Shaping a Helical Minibinder for a LysR-Type Protein

How does one small protein cover a surface where oily patches alternate with charges? Nonpolar side chains favor burial, while charged ones need water or a partner, and this site puts the two side by side. The target is an HTH lysR-type domain-containing protein from an unclassified Limnohabitans, and the binder has 90 residues. Every structure and outcome here comes from computer prediction, with nothing measured at the bench.

The target sequence is: MLHLSIEYKFSNKPTSNRLEHPLLVLLESVNETGSINKAAKHLGLSYRYVWGELKRWESELNTNLIVWGRTSKGAALTPEAMQFLEEVSKTEIDLALQIAHIKNRVEKCVSVLKNSRTMHLATH

The starting binder is: MLTPEEIRRLRRNRRGRVIIEIIVYLPIKHFSREYNELKASGKDEAARLLRAVFLAFRERNREIFDDAIELLARNQERFERHRRRRRRRS

In silico complex, binder last:
Amino acid sequence: MLHLSIEYKFSNKPTSNRLEHPLLVLLESVNETGSINKAAKHLGLSYRYVWGELKRWESELNTNLIVWGRTSKGAALTPEAMQFLEEVSKTEIDLALQIAHIKNRVEKCVSVLKNSRTMHLATH
Amino acid sequence: MLTPEEIRRLRRNRRGRVIIEIIVYLPIKHFSREYNELKASGKDEAARLLRAVFLAFRERNREIFDDAIELLARNQERFERHRRRRRRRS
């Protein structure tokens, strides 16, 4: 079952090239726009949906993510949510670099094998 | 070494499951990005090998990945389904 999920993500299907996590998308948009209503508009979502999903994620995490009840200027991330986004970003940058390095090494190995003369130099 | 019961207990934490879902999401996102770049460049053999590396990594961490991938897929589909409905109305 999970193997099939991995294969779907690695397919060449053009249905979606954008892999994103809904919680991160919502938090980033609220932080960027300063407003849940503006975040919803930017994402093509209803205000009610964004509000409900943020509340659901707060419940799942047992942590406040949004400073609720602020004025029209006042939708902001809590310090905890800001720290969470920062740590996720640091993790992503590190992972992206490591995975790109693995990709480069894989490409090199394939290149060496396609040059059959060098294949014998990569002996056991 | 953790027993199946201990793993099950750790994964019952809703907060822990969300964090694991996000941490599993990151390597899936970035392996997929690099894989698609190789495929777009016509480097099919390198793409297949990169996929094999990811699958080996997943197998090493199978229990963490199993729940997280299922939850990620569900959350992604819910999010995208709502965006498709909203766009049709606007």
């Amino acid at each position: 079952m999970l193997h099939l999920s991995i294969e779907y993500k690695f397919s060449n299907k053009p249905t979606s090239n954008r892999l994103e996590h809904p919680l991160l998308v919502l938090l980033e948009s609220v932080n960027e726009t300063g407003s849940i209503n503006k975040a919803a508009k930017h994402l093509g979502l209803s205000y009610r949906y964004v509000w409900g999903e943020l509340k659901r994620w707060e419940s799942e995490l047992n942590t406040n993510l949004i400073v609720w009840g602020r004025t029209s200027k006042g939708a902001a991330l809590t310090p905890e949510a800001m720290q969470f986004l920062e740590e996720v970003s640091k993790t992503e940058i590190d992972l992206a670099l490591q995975i790109a390095h693995i990709k480069n090494r894989v490409e090199k190995c394939v290149s060496v094998l396609k040059n059959s003369r060098t294949m014998h130099l990569a002996t056991h | 070494m953790l027993t199946p019961e201990e793993i099950r207990r750790l994964r019952r934490n809703r907060r822990g499951r969300v964090i694991i879902e996000i941490i599993v999401y990151l390597p899936i996102k970035h392996f997929s990005r690099e894989y698609n770049e190789l495929k777009a460049s016509g480097k099919d053999e390198a793409a297949r090998l990169l996929r094999a590396v990811f699958l080996a990594f997943r197998e090493r961490n199978r229990e963490i990945f199993d729940d997280a991938i299922e939850l990620l897929a569900r959350n992604q589909e819910r999010f995208e389904r709502h965006r498709r409905r909203r766009r049709r109305r606007s």

Each design mutates the baseline, meaning the best binder so far, which is initially this starting sequence.

What happens with I28->G + L72->A? In the binder's second helix, I28 rests against target I6 and L19, while L72 in the fourth only grazes target H21. The modelled interaction gets much weaker. G28 merely brushes target F10, and A72 has no lasting contact. Glycine removes nonpolar surface and tends to loosen helices, either of which could contribute.

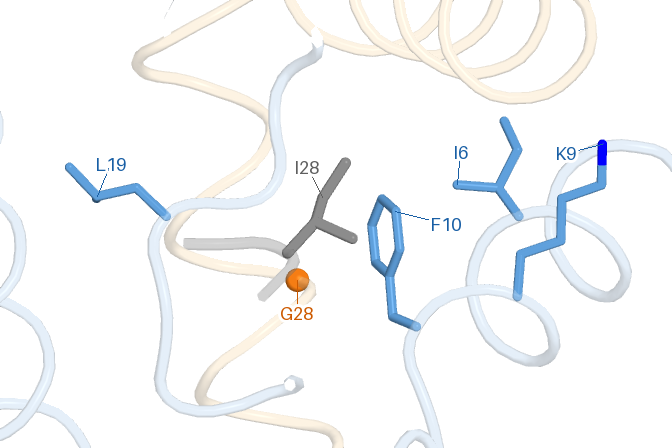
I28->G is shown near target I6, F10 and L19, with the old side chain gray, the new one orange and target residues blue. Each close-up shows one of several predicted models, with close polar atoms joined by dashes; the discussion ignores those that don't recur across predictions.

How about L26->D + L38->I? Both sit in the second helix, L26 against target T91, E92 and L95, and L38 against target K103 and E107. This design is predicted to bind far worse, and no reliable placement emerges. Aspartate would bring negative charge beside target E92 and L95, a plausible cost, though the branched isoleucine may matter too.

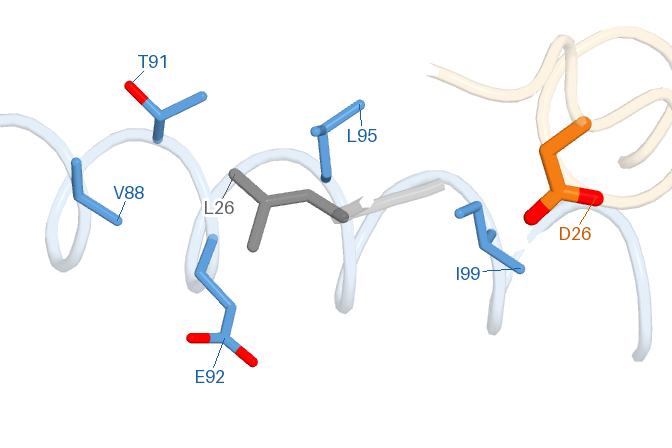
L26->D, overlaid on the baseline pose, is shown with target T91, E92 and L95.

What do Y35->F + F65->S do? Binder Y35 touches target F10, whereas F65 has no regular target partner. Predicted affinity decreases. Neither new residue holds a contact, although phenylalanine keeps the ring. Serine at 65 might also deprive the binder's own core of support.

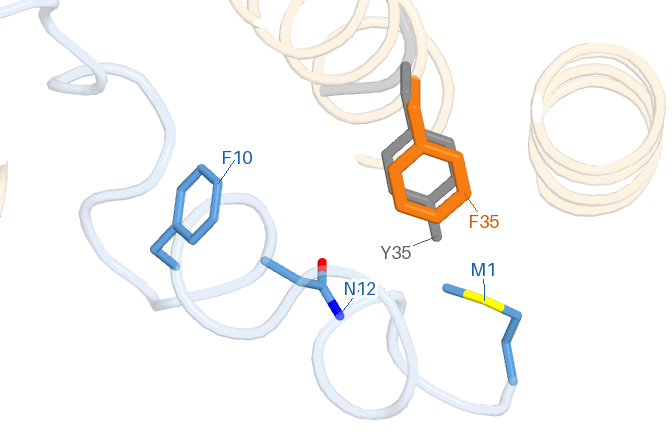
Y35->F is shown with target M1, F10 and N12.

Where does E21->L + K39->L + R51->N + R58->I lead? Binder E21 hydrogen-bonds to target H21, and R51, in the third helix, forms a salt bridge with target E7 and touches F10. Binder K39 and R58 have no steady partners. The predicted effect is negative. L21 meets target H21 and P22 without the hydrogen bond, and N51 loses its contacts. The added nonpolar contact apparently does not cover the losses.

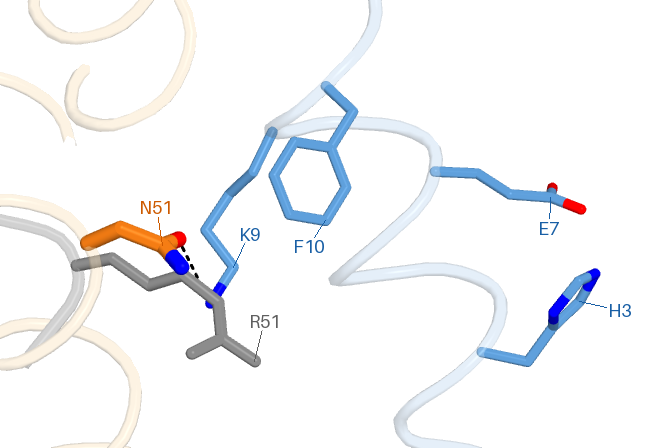
R51->N is shown with target E7, K9 and F10.

What follows from F31->I + R51->K + L55->M + D66->L? Binder F31 lies against target F10 and I99, R51 engages target E7 and F10, and the other two make no regular contact. Predicted affinity falls sharply. I31 keeps the same partners, while K51 keeps target F10 but loses the salt bridge. These modest changes do not readily explain so large a drop.

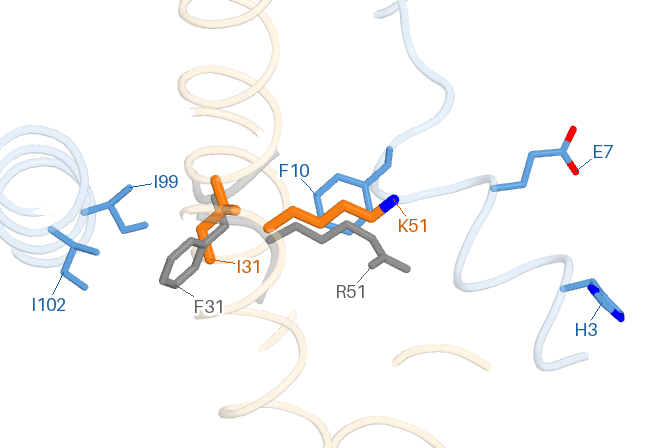
F31->I + R51->K is shown with target E7, F10 and I99.

How does V18->K + E34->D + L55->F + D66->Q fare? Binder V18 sits against target W57 and L61, and E34 touches target A100 and pairs with K103. Binder L55 and D66 lack steady partners. The design is predicted to bind much worse. K18 brings positive charge near target R56, and the shorter D34 loses the salt bridge, although F55 reaches target I6. Poorer charge matching is a likely contributor.

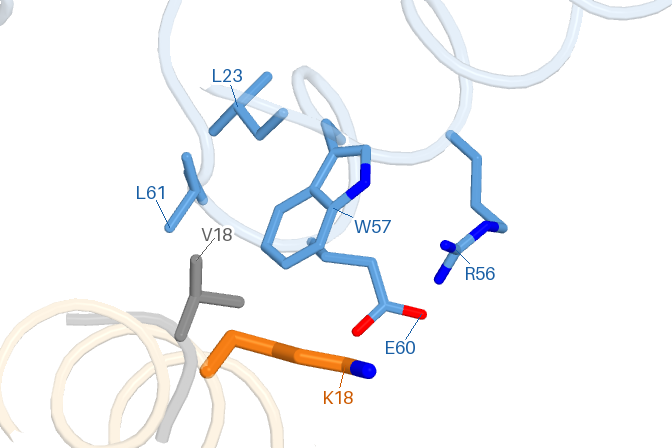
V18->K is shown with target R56, W57, E60 and L61.

What about I69->L + F79->H + E80->D + R83->V, all in the fourth helix? Binder F79 nestles among target P22, V25, L26, L45 and Y49. Binder E80 is near the like-charged target E20, R83 pairs with that glutamate and touches L45, and I69 has no steady contact. The modelled interaction gets weaker. D80 no longer crowds target E20, but H79 retains only target L45, which V83 scarcely reaches. The smaller, more polar ring probably fills this oily pocket poorly.

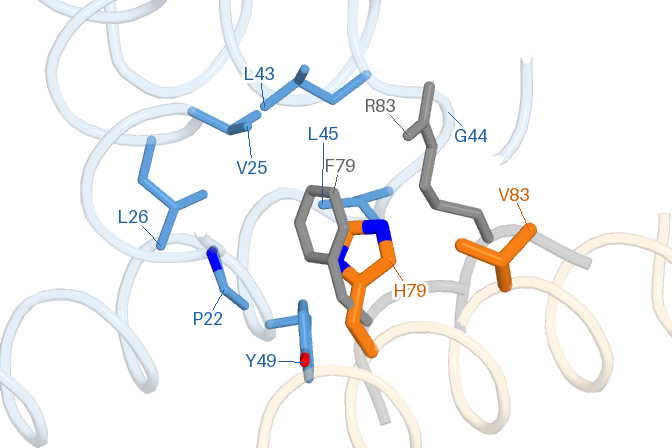
F79->H + R83->V is shown with target P22, V25, L26, L45 and Y49.

What comes of V18->Y + I23->R + E45->V + R51->M? Binder V18 contacts target W57 and L61, I23 skims target T91, E45 touches target V110, and R51 meets target E7 and F10. The predicted effect is strongly negative, with the binder's position left uncertain. Tyrosine, like lysine earlier, may be too large for position 18, but neither was tested alone.

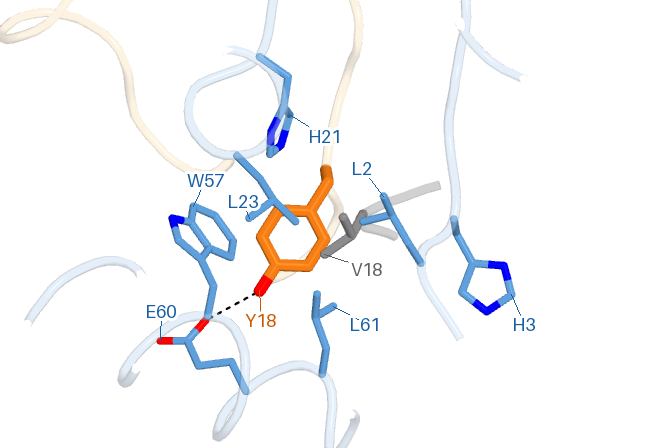
V18->Y is shown with target L23, W57, E60 and L61.

What does tryptophan do in R15->W + A46->W? Binder R15 makes a backbone hydrogen bond with target E60 and touches L61, while A46 faces target E107. The modelled interaction weakens greatly. W15 spreads over target L61, T63, L65 and F84, and W46 adds target V110. However, binder V18 loses target L61, and binder K43 loses its salt bridge to target E107. The bulky rings may gain contacts by displacing their neighbors.

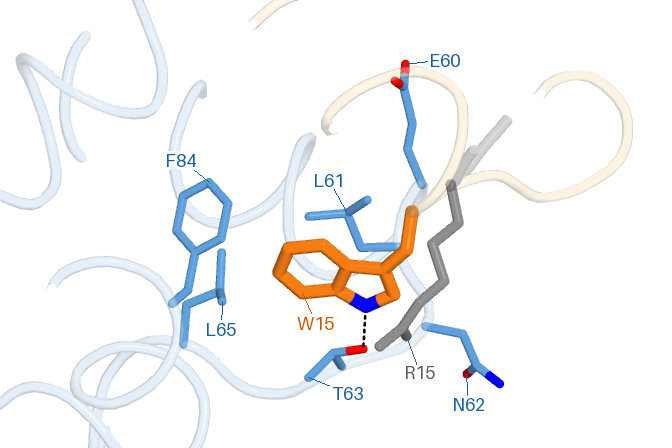
R15->W is shown with target L61, T63, L65 and F84.

How does the binder respond to S32->L + K39->S + R58->E + R83->T? Its S32 brushes target K9 and F10, R83 engages target E20 and L45, and K39 and R58 have no lasting partners. It is predicted to bind worse. L32, E58 and T83 make only glancing contacts, the salt bridge at 83 disappears, and binder F31 loses target I99. No single cause stands out.

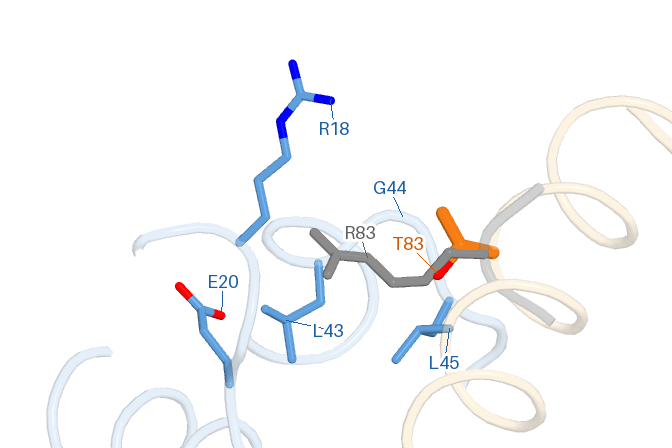
R83->T is shown with target E20, L43, G44 and L45.

What should we expect from R15->A + Q76->L? Binder R15 meets target E60 and L61, and Q76, in the fourth helix, lightly touches target R18, L19, E20 and P22. Predicted affinity increases, and both mutations enter the baseline. A15 preserves the backbone hydrogen bond and the contact with target L61, while L76 settles against target L19 and P22. Leucine plausibly suits these nonpolar neighbors better, though the two mutations are not separated. Binder R83 loses its salt bridge here too, so that pairing appears dispensable.

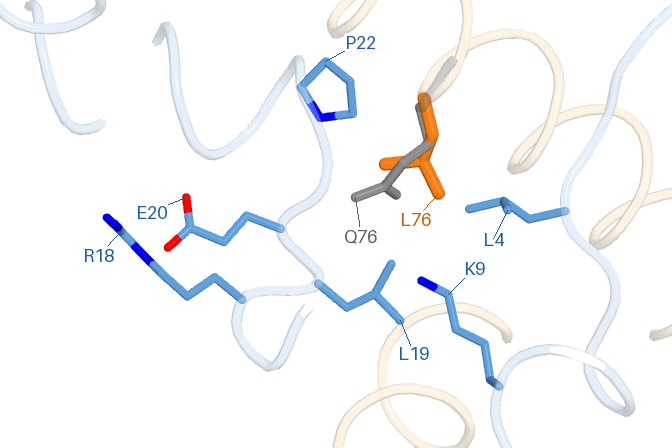
Q76->L is shown with target R18, L19, E20 and P22.

What does Y25->N + R51->Y + V53->W + A73->Q do to this baseline? Binder Y25 hydrogen-bonds to the backbone of target L19 and lies along L19, E20, H21 and L24. Binder R51 now touches only target F10, V53 grazes target I102 and V106, and A73 grazes target L2. The predicted effect is negative. Y51 keeps target F10 and W53 rests on target I102. N25 retains the hydrogen bond but loses the broad packing, suggesting that the ring itself matters.

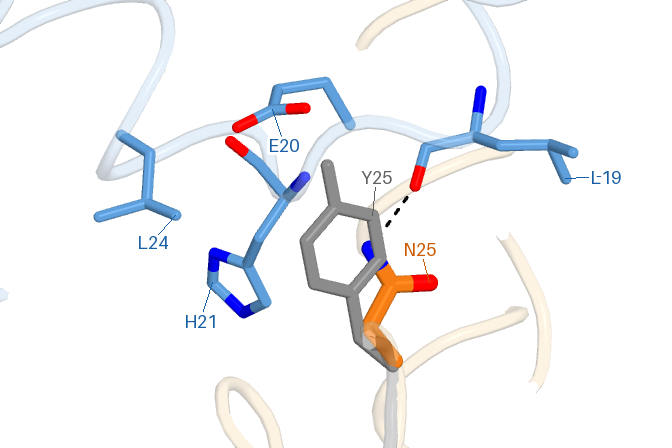
Y25->N is shown with target L19, E20, H21 and L24.

And K39->M + K43->Y + L55->M + F79->Y? Binder K43, in a loop, pairs with target E107, F79 occupies the pocket of target P22, V25, L45 and Y49, and the others have no regular contact. Predicted affinity drops steeply, and the model finds no dependable arrangement. Tyrosine removes the charge at 43 and adds a hydroxyl at 79, where polar histidine also accompanied a loss. Either could contribute.

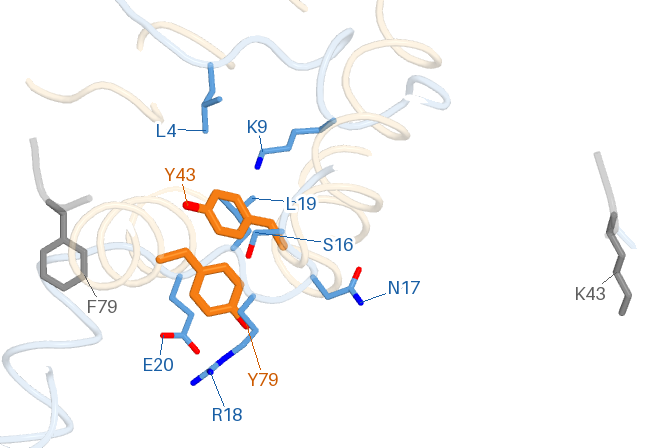
F79->Y + K43->Y is overlaid on the baseline pose, with target L4, K9, R18, L19 and E20 among the residues drawn.

What results from I22->K + Y25->T + L50->F + L76->I? Binder I22 contacts target H21, L24 and V88, and Y25 lines the target's L19 to H21 loop. Binder L50 touches target K103, and L76 touches target L19 and P22. The modelled interaction becomes far weaker. K22 forms a salt bridge with target E20, F50 adds target I102 and V106, and I76 keeps its partners. But T25 hardly reaches the loop, and binder A15 loses its contacts. Losing the ring and placing charge in an oily patch probably outweigh the gains.

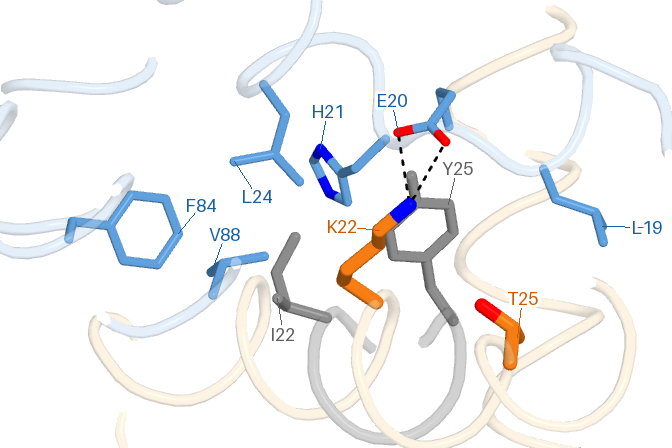
I22->K + Y25->T is shown with target L19, E20, L24 and V88.

What is the effect of R84->G + R88->E? Both arginines lie near the binder's C-terminus, without steady target contacts. Predicted affinity is essentially unchanged, and the baseline stays. The replacements do not engage the target either, which probably explains why such different chemistry is tolerated.

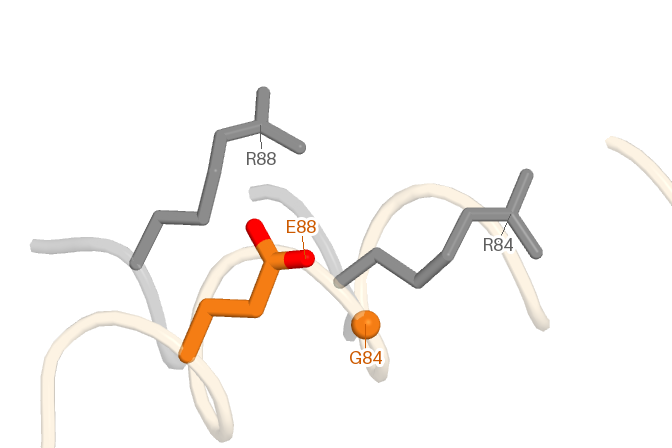
R84->G + R88->E is shown, with no target residue near enough to draw.

How do I22->V + H30->Y work out? Binder I22 meets target H21, L24 and V88, while H30 hydrogen-bonds to target E92 and touches A96. The design is predicted to bind worse. V22 keeps its partners and adds target F84, and Y30 keeps the hydrogen bond and reaches target I99. Binder Y25, however, loses its bond to the backbone of target L19. The smaller valine may shift the helix, but the contacts give no clear explanation.

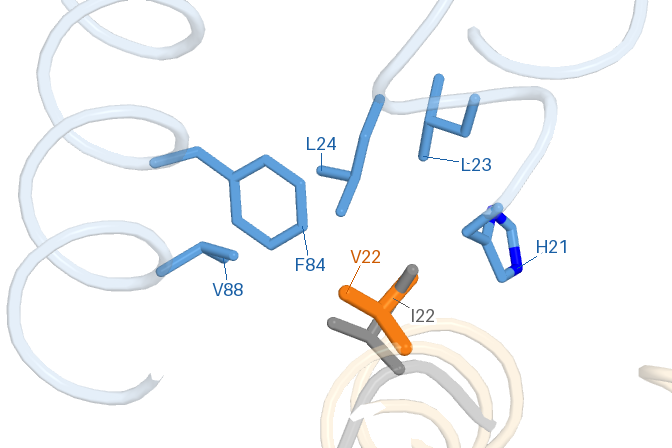
I22->V is shown with target H21, L24, F84 and V88.

What happens when charges change in E34->K + R78->L? Binder E34 pairs with target K103 beside I99 and A100. Binder R78 pairs with target E53 but also sits near the positive R56. The predicted effect is severely negative, and no trustworthy binding geometry appears. Both salt bridges become impossible, and K34 would face another lysine, so repulsion may add to the cost.

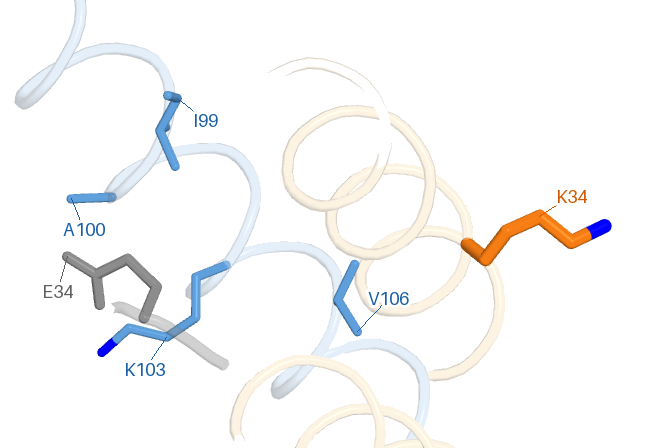
E34->K, superimposed on the baseline pose, is shown with target I99, A100 and K103.

What do we get from P27->I + H30->Y + I69->E + L71->R? Binder P27 touches target L95, H30 meets target E92 and A96, I69 touches target I6, and L71 has no steady partner. The modelled interaction gets stronger, and this becomes the baseline. I27 keeps target L95, Y30 again reaches target I99, and R71 forms a salt bridge with target E60, while E69 only skims target S5. Replacing proline may steady the helix, and the new charge pair may help. H30->Y also appeared in a design predicted to bind worse, so its own contribution remains unresolved.

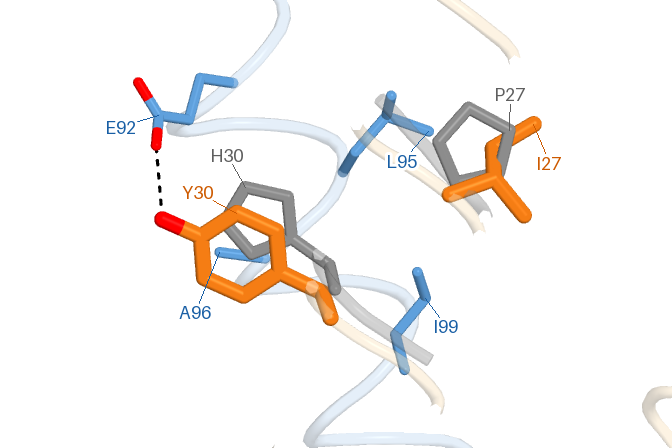
H30->Y + P27->I is shown with target E92, L95, A96 and I99.

The best design overall therefore carries R15->A + P27->I + H30->Y + I69->E + L71->R + Q76->L. It is predicted to bind better than the starting binder, and its interface is modelled with confidence.

Its sequence is: MLTPEEIRRLRRNRAGRVIIEIIVYLIIKYFSREYNELKASGKDEAARLLRAVFLAFRERNREIFDDAEERLARNLERFERHRRRRRRRS

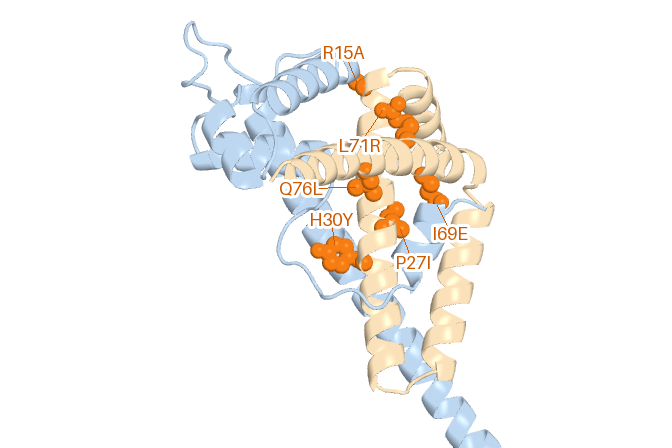
The final complex is shown with the target pale blue, the binder pale orange and the side chains that differ from the start as orange spheres.

So what does this target want? Because mutations came in groups, the preferences at individual positions are inferences. Along the binder's second helix, the predictions favor a compact nonpolar residue at 18 against target W57 and L61, isoleucine at 22 against target L24 and V88, and tyrosine at 25 along the loop around target H21. They also favor nonpolar side chains at 26 and 27 against target L95. On the fourth helix, they favor leucine at 76 beside target P22 and phenylalanine at 79 in the pocket lined by target V25, L45 and Y49.

Around these patches, the predictions favor complementary charges: binder E34 with target K103, binder K43 with target E107, and binder R71 with target E60. Alanine suffices at binder position 15, while 84 and 88 appear tolerant. The predictions argue against charge at 18, 22 or 26, polar rings at 79, glycine at 28, small replacements at 25, and tryptophans at 15 and 46 together. Extra contacts alone do not raise predicted affinity, particularly when neighboring residues lose theirs.